Side-chain replacements in a minibinder for purine-nucleoside phosphorylase

How do you cover a greasy patch of protein while also satisfying the charges, amides and exposed backbone around it? That was the problem posed by this site on purine-nucleoside phosphorylase, where leucine, isoleucine and valine side chains lay among polar loops and charged helical residues. The binder was a 67-residue miniprotein that met the site with three helices.

The target sequence: MIIISACLCGINCKYNGGNNLRKDIKDLFDQGKAVLVCPENLGELPTPRSAREIVGGTGKDVLEGRARVISAEGKDSTKEFLEGAEKTLEIAKKVGAKVAILKAKSPSCGCGWIYDGTFSGKLIKGNGVTAELLSKKGIKVYNEDNFKEEEWGEL

The starting binder: QTVDEIGDELFDKLTEDEAYEKAKELYEEYRSARENGEGGKKSPRERGILSYAYAAYTYLRARRRNQ

Here is the predicted structure of the unmutated complex.
């Protein structure tokens, strides 16, 4: 089983009611290979919500208490992001997942690159909170731009 | 009911058949709200519960299809 961000499979679970459908990734779900998660919903984020960025570092820094997840208006969602990451890890363990495909650049799901906390579109190297927690616990994390099915051996 | 409690039910306490039926019911509620644009009317806790149930349902459905 693979953990996949639900929005990549066409589920309208974004805060604004949209999705980030990728047909190649949805095919993995259609084949029965995927468990779909939305870490932001699992963390009980308020509604409506604006975009968030990590301020003070990366997801690693959030996990270690050095950074926070904040909206442009200053609403602090660090607790919700941490809870959502922990619930995602619980699900991954319960289903035996070794691989995840998470939505790129998200402050929760970003893998490799995230926004720098200035709300200016600038990216830095690092992981979102959920991506970092899963990776720290031995789950291989990809995003929709870098996943390579041939590297997984079997699904 | 809390998000943790629904997770314990669906993955640990209920039988697989009971968990599937409960997760399916909650999934249908979650999907209907999202498709109708009514997801914002659910409380954050309700949204968390339904999202956990959705993950469980997608897993349990996949297990049935692969058996």
């Amino acid at each position: 089983m693979i953990i996949i961000s639900a929005c990549l499979c066409g589920i309208n679970c974004k805060y604004n009611g949209g999705n980030n459908l990728r047909k190649d990734i949805k095919d993995l779900f259609d084949q029965g290979k995927a468990v779909l998660v939305c870490p932001e919903n699992l963390g009980e984020l308020p509604t409506p919500r604006s975009a968030r960025e990590i301020v003070g570092g990366t997801g690693k820094d959030v996990l270690e208490g050095r950074a926070r997840v904040i909206s442009a208006e200053g609403k602090d969602s660090t607790k919700e992001f941490l809870e959502g990451a922990e619930k995602t890890l619980e699900i991954a363990k319960k289903v035996g997942a070794k691989v995840a495909i998470l939505k790129a650049k998200s402050p929760s799901c970003g893998c490799g690159w995230i926004y720098d906390g200035t709300f200016s579109g600038k990216l830095i190297k690092g992981n979102g909170v959920t991506a970092e927690l899963l990776s720290k616990k031995g789950i291989k994390v990809y995003n929709e731009d870098n996943f390579k099915e041939e590297e997984w051996g079997e699904l | 009911q809390t998000v943790d409690e629904i997770g314990d039910e669906l993955f640990d306490k209920l039988t697989e058949d009971e968990a599937y039926e409960k997760a399916k019911e909650l999934y249908e509620e979650y999907r209907s709200a999202r498709e109708n644009g009514e997801g914002g009317k659910k409380s954050p806790r309700e949204r968390g519960i339904l999202s956990y149930a959705y993950a469980a349902y997608t897993y349990l459905r996949a297990r049935r299809r692969n058996q």

The structures here were computed, so take every effect on binding as a prediction, not a measurement. Each candidate carried one replacement in the binder and was ranked against the running best, which at first was the starting design.

Candidate 1. With Pro44→Ile in helix 3, predicted binding went down. The proline had rested against the target's Glu44, but the variant could not be placed reliably on the target, so there were no new contacts to compare. Proline's rigid ring may have helped shape this end of the helix, and it stayed.

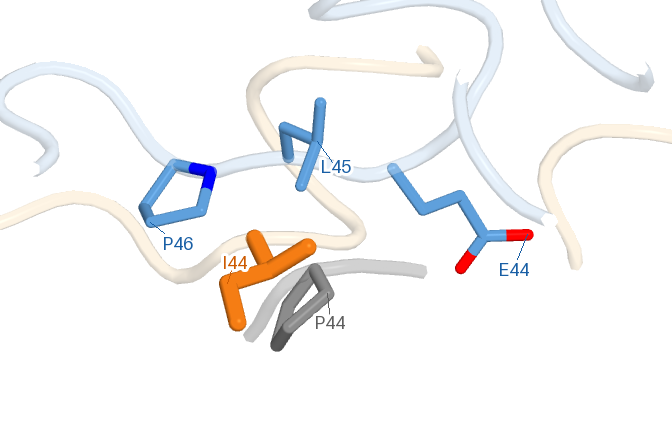
Pro44→Ile beside the target's Glu44, Leu45 and Pro46, with the old side chain in gray, the new one in orange and target residues in blue. The close-ups each come from a single predicted structure, whose polar contacts are dashed; the text goes by what most predictions agree on, which may be fewer bonds.

Candidate 2. Arg47→Gln, also in helix 3, left the predicted stability of the complex about unchanged. Arginine had lain against the target's Asn41 and Thr47; glutamine kept both and added Pro46, while the binder's Val3 lost touch with the target's Lys87. It looked like an even trade, and the replacement was not carried forward.

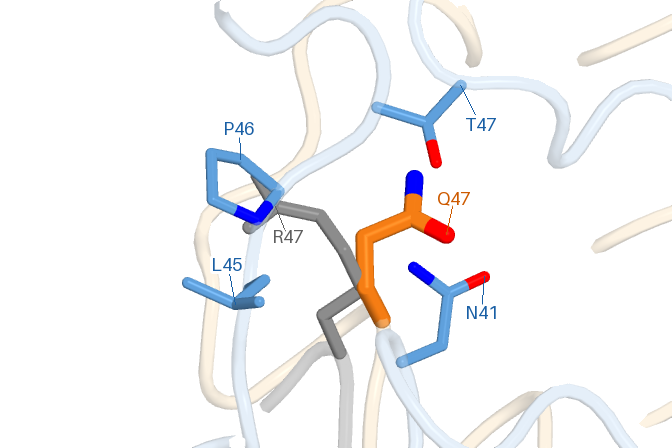
Arg47→Gln with the target's Asn41, Leu45, Pro46 and Thr47.

Candidate 3. Once Arg34→Leu went into helix 2, the running best was outperformed in predicted binding. Arginine had only grazed the target's Asn12 and Asn41, whereas leucine settled against Asn12, although the binder's Ser51 lost its contact with the target's Asn41. A compact nonpolar side chain probably fitted this loop better than a long, flexible, charged one. This became the running best.

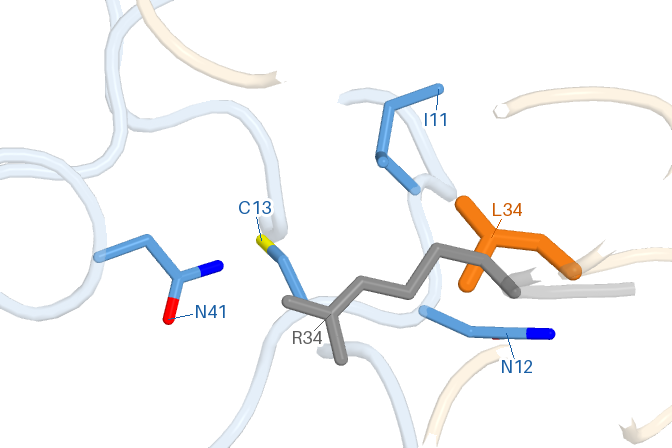
Arg34→Leu near the target's Ile11, Asn12, Cys13 and Asn41.

Candidate 4. Thr58→Tyr, in helix 3, yielded a binder expected to grip far less firmly than the running best. Threonine had done two jobs, nestling against the target's Phe29 and Leu36 and hydrogen-bonding to the strand backbone at Leu36. Tyrosine gave no trustworthy bound arrangement, perhaps because its ring was too bulky for so close an approach, and it was dropped.

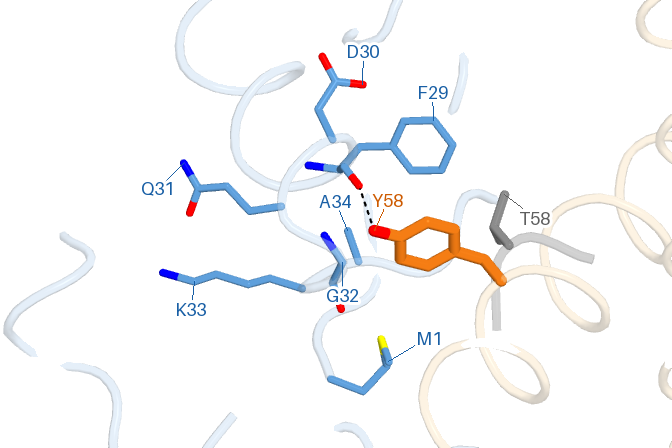
Thr58→Tyr with the target's Met1 and the stretch from Phe29 to Ala34.

Candidate 5. The Thr58→Met variant's predicted affinity decreased sharply. Again, the modelled complex was too uncertain to read. Methionine is flexible, but it is longer than threonine and has no hydroxyl to offer the target's Leu36 backbone. Size, the missing hydrogen bond or both could have been responsible, and threonine remained.

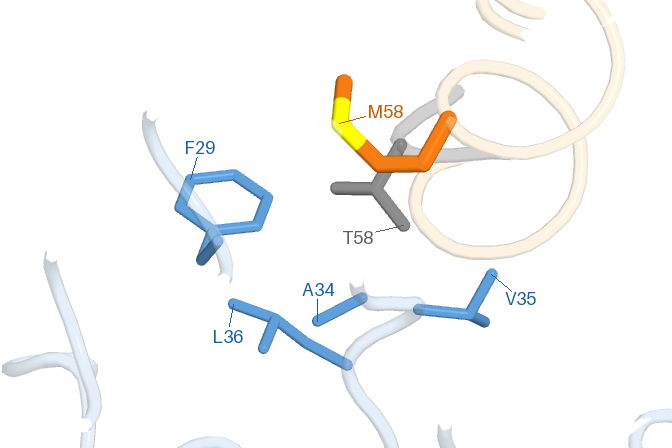
Thr58→Met beside the target's Phe29, Ala34, Val35 and Leu36.

Candidate 6. Against the running best, the Val3→Leu variant tied on computed affinity. In helix 1, valine had touched the target's Glu44 and Lys87, and leucine reached Leu42 as well. The added nonpolar contact brought no clear benefit, so valine stayed.

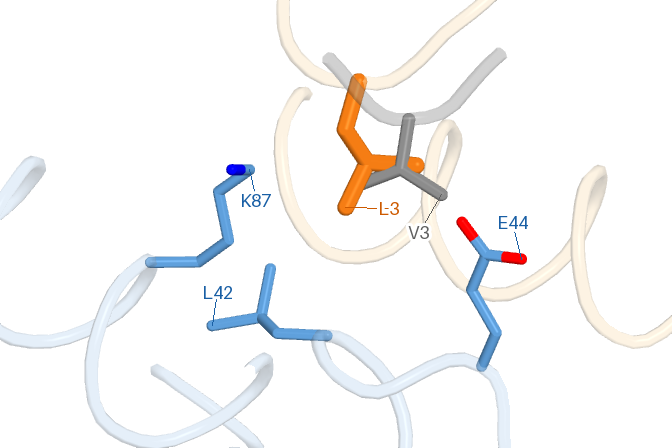
Val3→Leu with the target's Leu42, Glu44 and Lys87.

Candidate 7. With Tyr54→Met in helix 3, predicted binding went up by a large margin. Tyrosine had leaned only on the target's Ile11. Methionine kept that contact and added Ala6, Leu36 and Val37, while the binder's Arg31 also came to rest on the target's Ile11. A flexible nonpolar chain apparently followed this hydrophobic surface more closely than a rigid ring could. This became the running best.

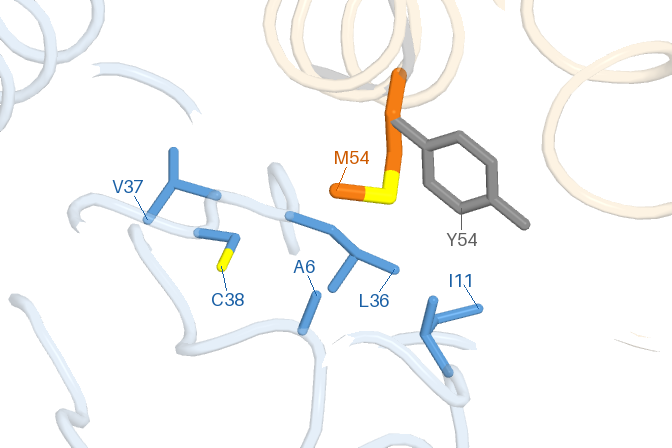
Tyr54→Met among the target's Ala6, Ile11, Leu36, Val37 and Cys38.

Candidate 8. Ala62→Ser, late in helix 3, left the modelled complex about as stable as before. Serine retained alanine's contacts with the target's Met1 and Gly32 and added a hydrogen bond to the Gly32 backbone. A hydroxyl must give up water to make such a bond, which may have cancelled the gain. Alanine was kept.

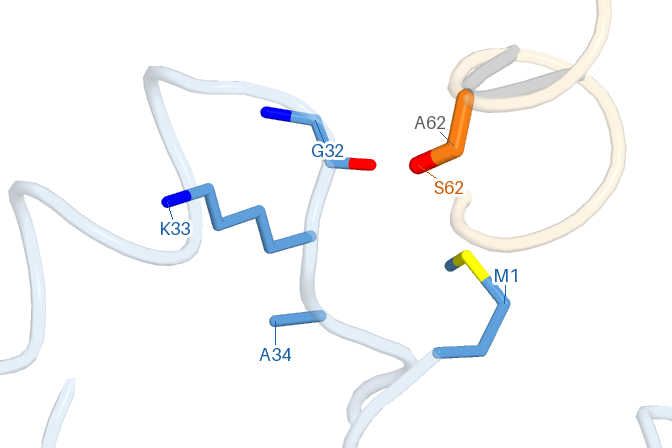
Ala62→Ser near the target's Met1, Gly32, Lys33 and Ala34.

Candidate 9. When Arg47→Gln went in again, now alongside Leu34 and Met54, it was predicted to outperform the running best. In this setting, arginine had hydrogen-bonded to the target's Asn41 and Thr47 but sat near the target's Arg49, another positive charge. Neutral glutamine lay against Pro46 and bonded to the Thr47 backbone. Elsewhere, the binder's Tyr27 gained contact with the target's Ile11, and its Leu34 with the target's Cys13 and Thr47. Relief of a repulsion not seen in the starting design could explain why the same replacement fared differently here. This became the running best.

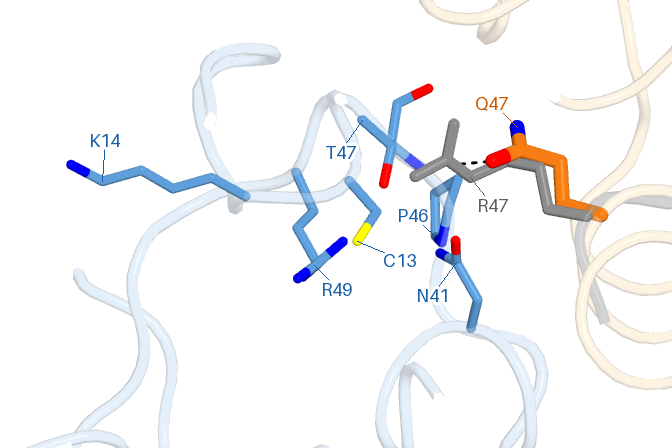
Arg47→Gln with target residues including Asn41, Pro46, Thr47 and Arg49.

Candidate 10. Thr58→Ser yielded a binder expected to grip about as firmly as the running best. Serine preserved the hydrogen bond to the target's Leu36 backbone and the contact with Phe29, while its other packing partner shifted from Leu36 to Val35. The binder's Asn66 lost its bond to the target's Gly32 backbone. Set beside tyrosine and methionine, this suggested that position 58 suited a small hydroxyl-bearing residue. Threonine stayed.

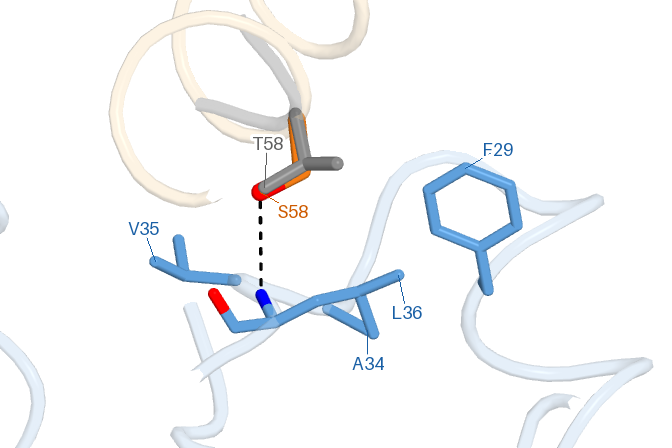
Thr58→Ser beside the target's Phe29, Ala34, Val35 and Leu36.

Candidate 11. The Gln47→Asn variant's computed affinity was essentially maintained. The shorter amide lost the bond to the target's Thr47 and merely brushed that loop. The binder's Pro44 also parted from the target's Pro46, and its Arg45 lost a salt bridge to the target's Glu44. In exchange, the binder's Gly48 and Ser51 bonded to the target's backbone at Asn41 and Cys38, respectively. Those bonds may have compensated, or neutrality at position 47 may have mattered more than any one contact. Glutamine was retained.

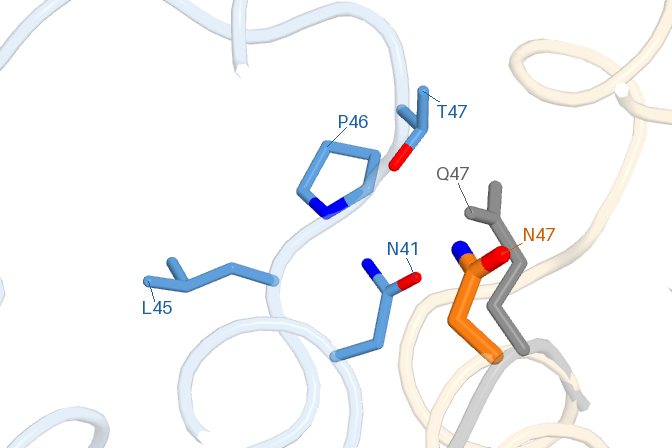
Gln47→Asn with the target's Asn41, Leu45, Pro46 and Thr47.

Candidate 12. Against the running best, the Tyr27→Leu variant lost on predicted affinity. From helix 2, tyrosine had reached the target's Ile11, whereas leucine made no lasting contact. Being nonpolar was apparently not enough without the ring's reach, and tyrosine stayed.

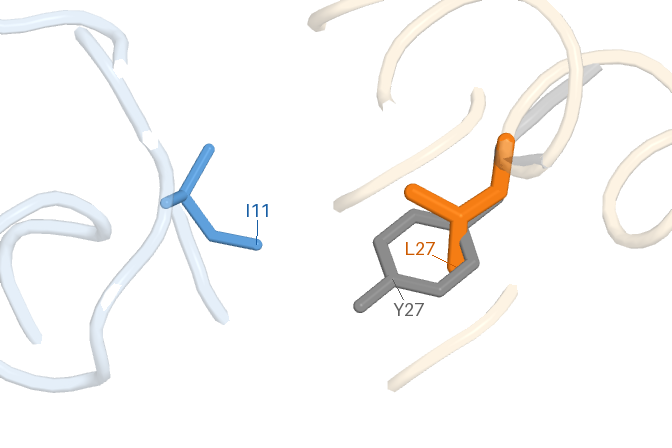
Tyr27→Leu and the target's Ile11.

Candidate 13. With Asp4→Leu in helix 1, predicted binding stayed about level. Aspartate had formed a salt bridge with the target's Lys87 but also sat near the negatively charged Glu90. Leucine simply rested against Lys87. Losing an attraction and a repulsion together plausibly balanced out, and the replacement was set aside.

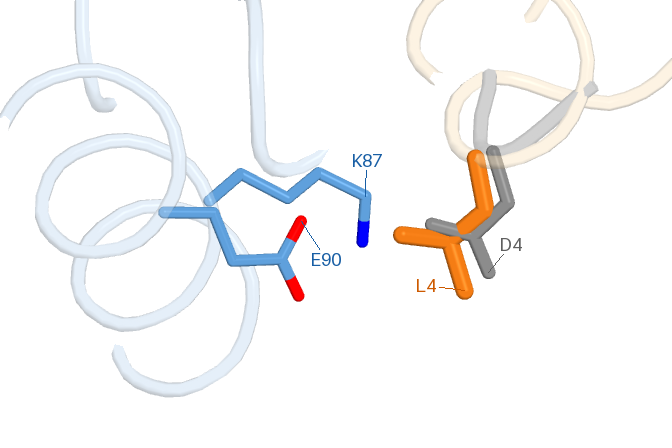
Asp4→Leu near the target's Lys87 and Glu90.

Candidate 14. Tyr59→Asn, in helix 3, left the complex's predicted stability roughly unchanged. Asparagine held on to the target's Val35 and Val95 but gave up Met1, while the binder's Tyr52 gained contact with the target's Lys87. The ring seemed dispensable here, but with nothing gained, tyrosine remained.

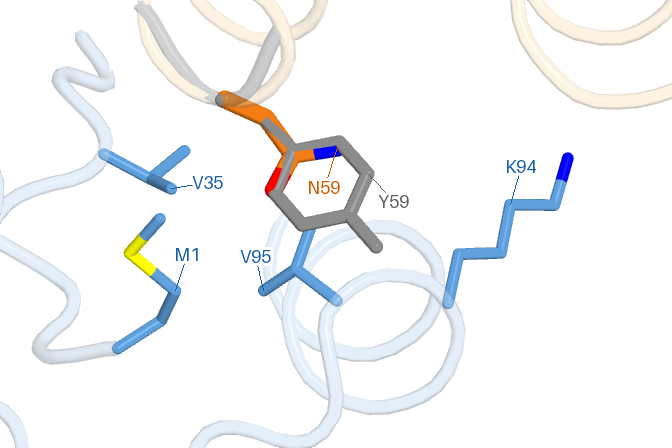
Tyr59→Asn with the target's Met1, Val35, Lys94 and Val95.

Candidate 15. When Arg61→Ile went into helix 3, the running best was matched in computed binding. Arginine had only skimmed the target's Phe29, and isoleucine found no consistent partner. The position probably contributed little either way, and arginine was kept.

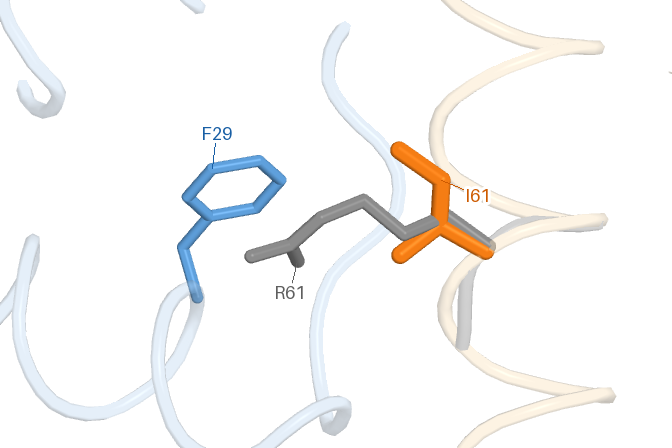
Arg61→Ile and the target's Phe29.

Candidate 16. Tyr30→Thr, in helix 2, yielded a binder predicted to grip less firmly than the running best. Tyrosine had hydrogen-bonded to the target's Asn41; threonine also has a hydroxyl, but was presumably too short to deliver it. The binder's Tyr27 and Leu34 also lost their respective contacts with the target's Ile11 and Cys13, so the cost may have extended beyond one bond. Tyrosine stayed.

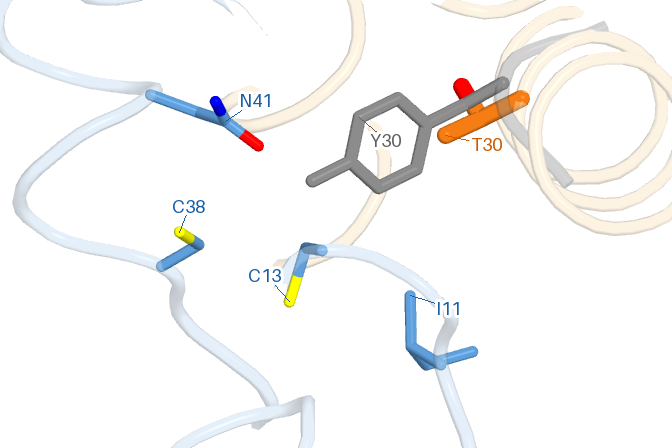
Tyr30→Thr with the target's Ile11, Cys13, Cys38 and Asn41.

The best design overall was candidate 9, which combined Arg34→Leu, Tyr54→Met and Arg47→Gln. It ranked far above the start in predicted binding, and its interface was modelled with confidence.

Its sequence: QTVDEIGDELFDKLTEDEAYEKAKELYEEYRSALENGEGGKKSPREQGILSYAMAAYTYLRARRRNQ

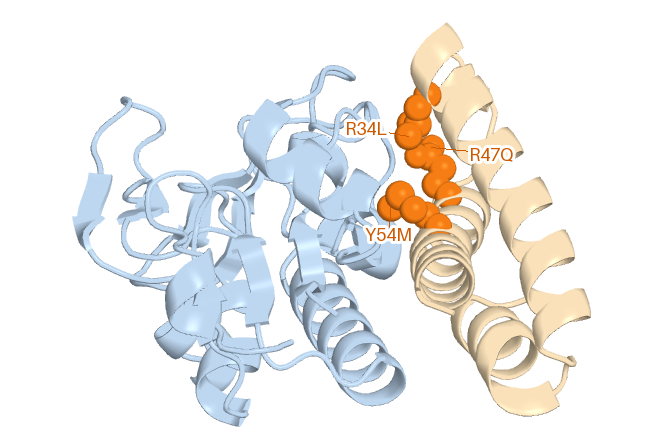
The whole final complex, with the target in pale blue, the binder in pale orange and the side chains that differ from the start as orange spheres.

So what did this target want from a binder? The predictions favored a flexible nonpolar side chain at binder position 54, covering the target's Ala6, Ile11, Leu36 and Val37, and a small hydroxyl-bearing one at 58, bonded to the target's Leu36 backbone. Along helix 2, they favored leucine at 34 and tyrosines at 27 and 30, long enough to reach the target's Ile11 and Asn41. With the binder's Leu34 and Met54 in place, a neutral amide suited position 47, where arginine had approached the target's Arg49.

The replacements tried at binder positions 3, 4, 59, 61 and 62 made little difference, even when they added a contact. The things to avoid, by these predictions, were bulk at 58, shorter side chains at 27 and 30, and trading the proline at 44 for isoleucine.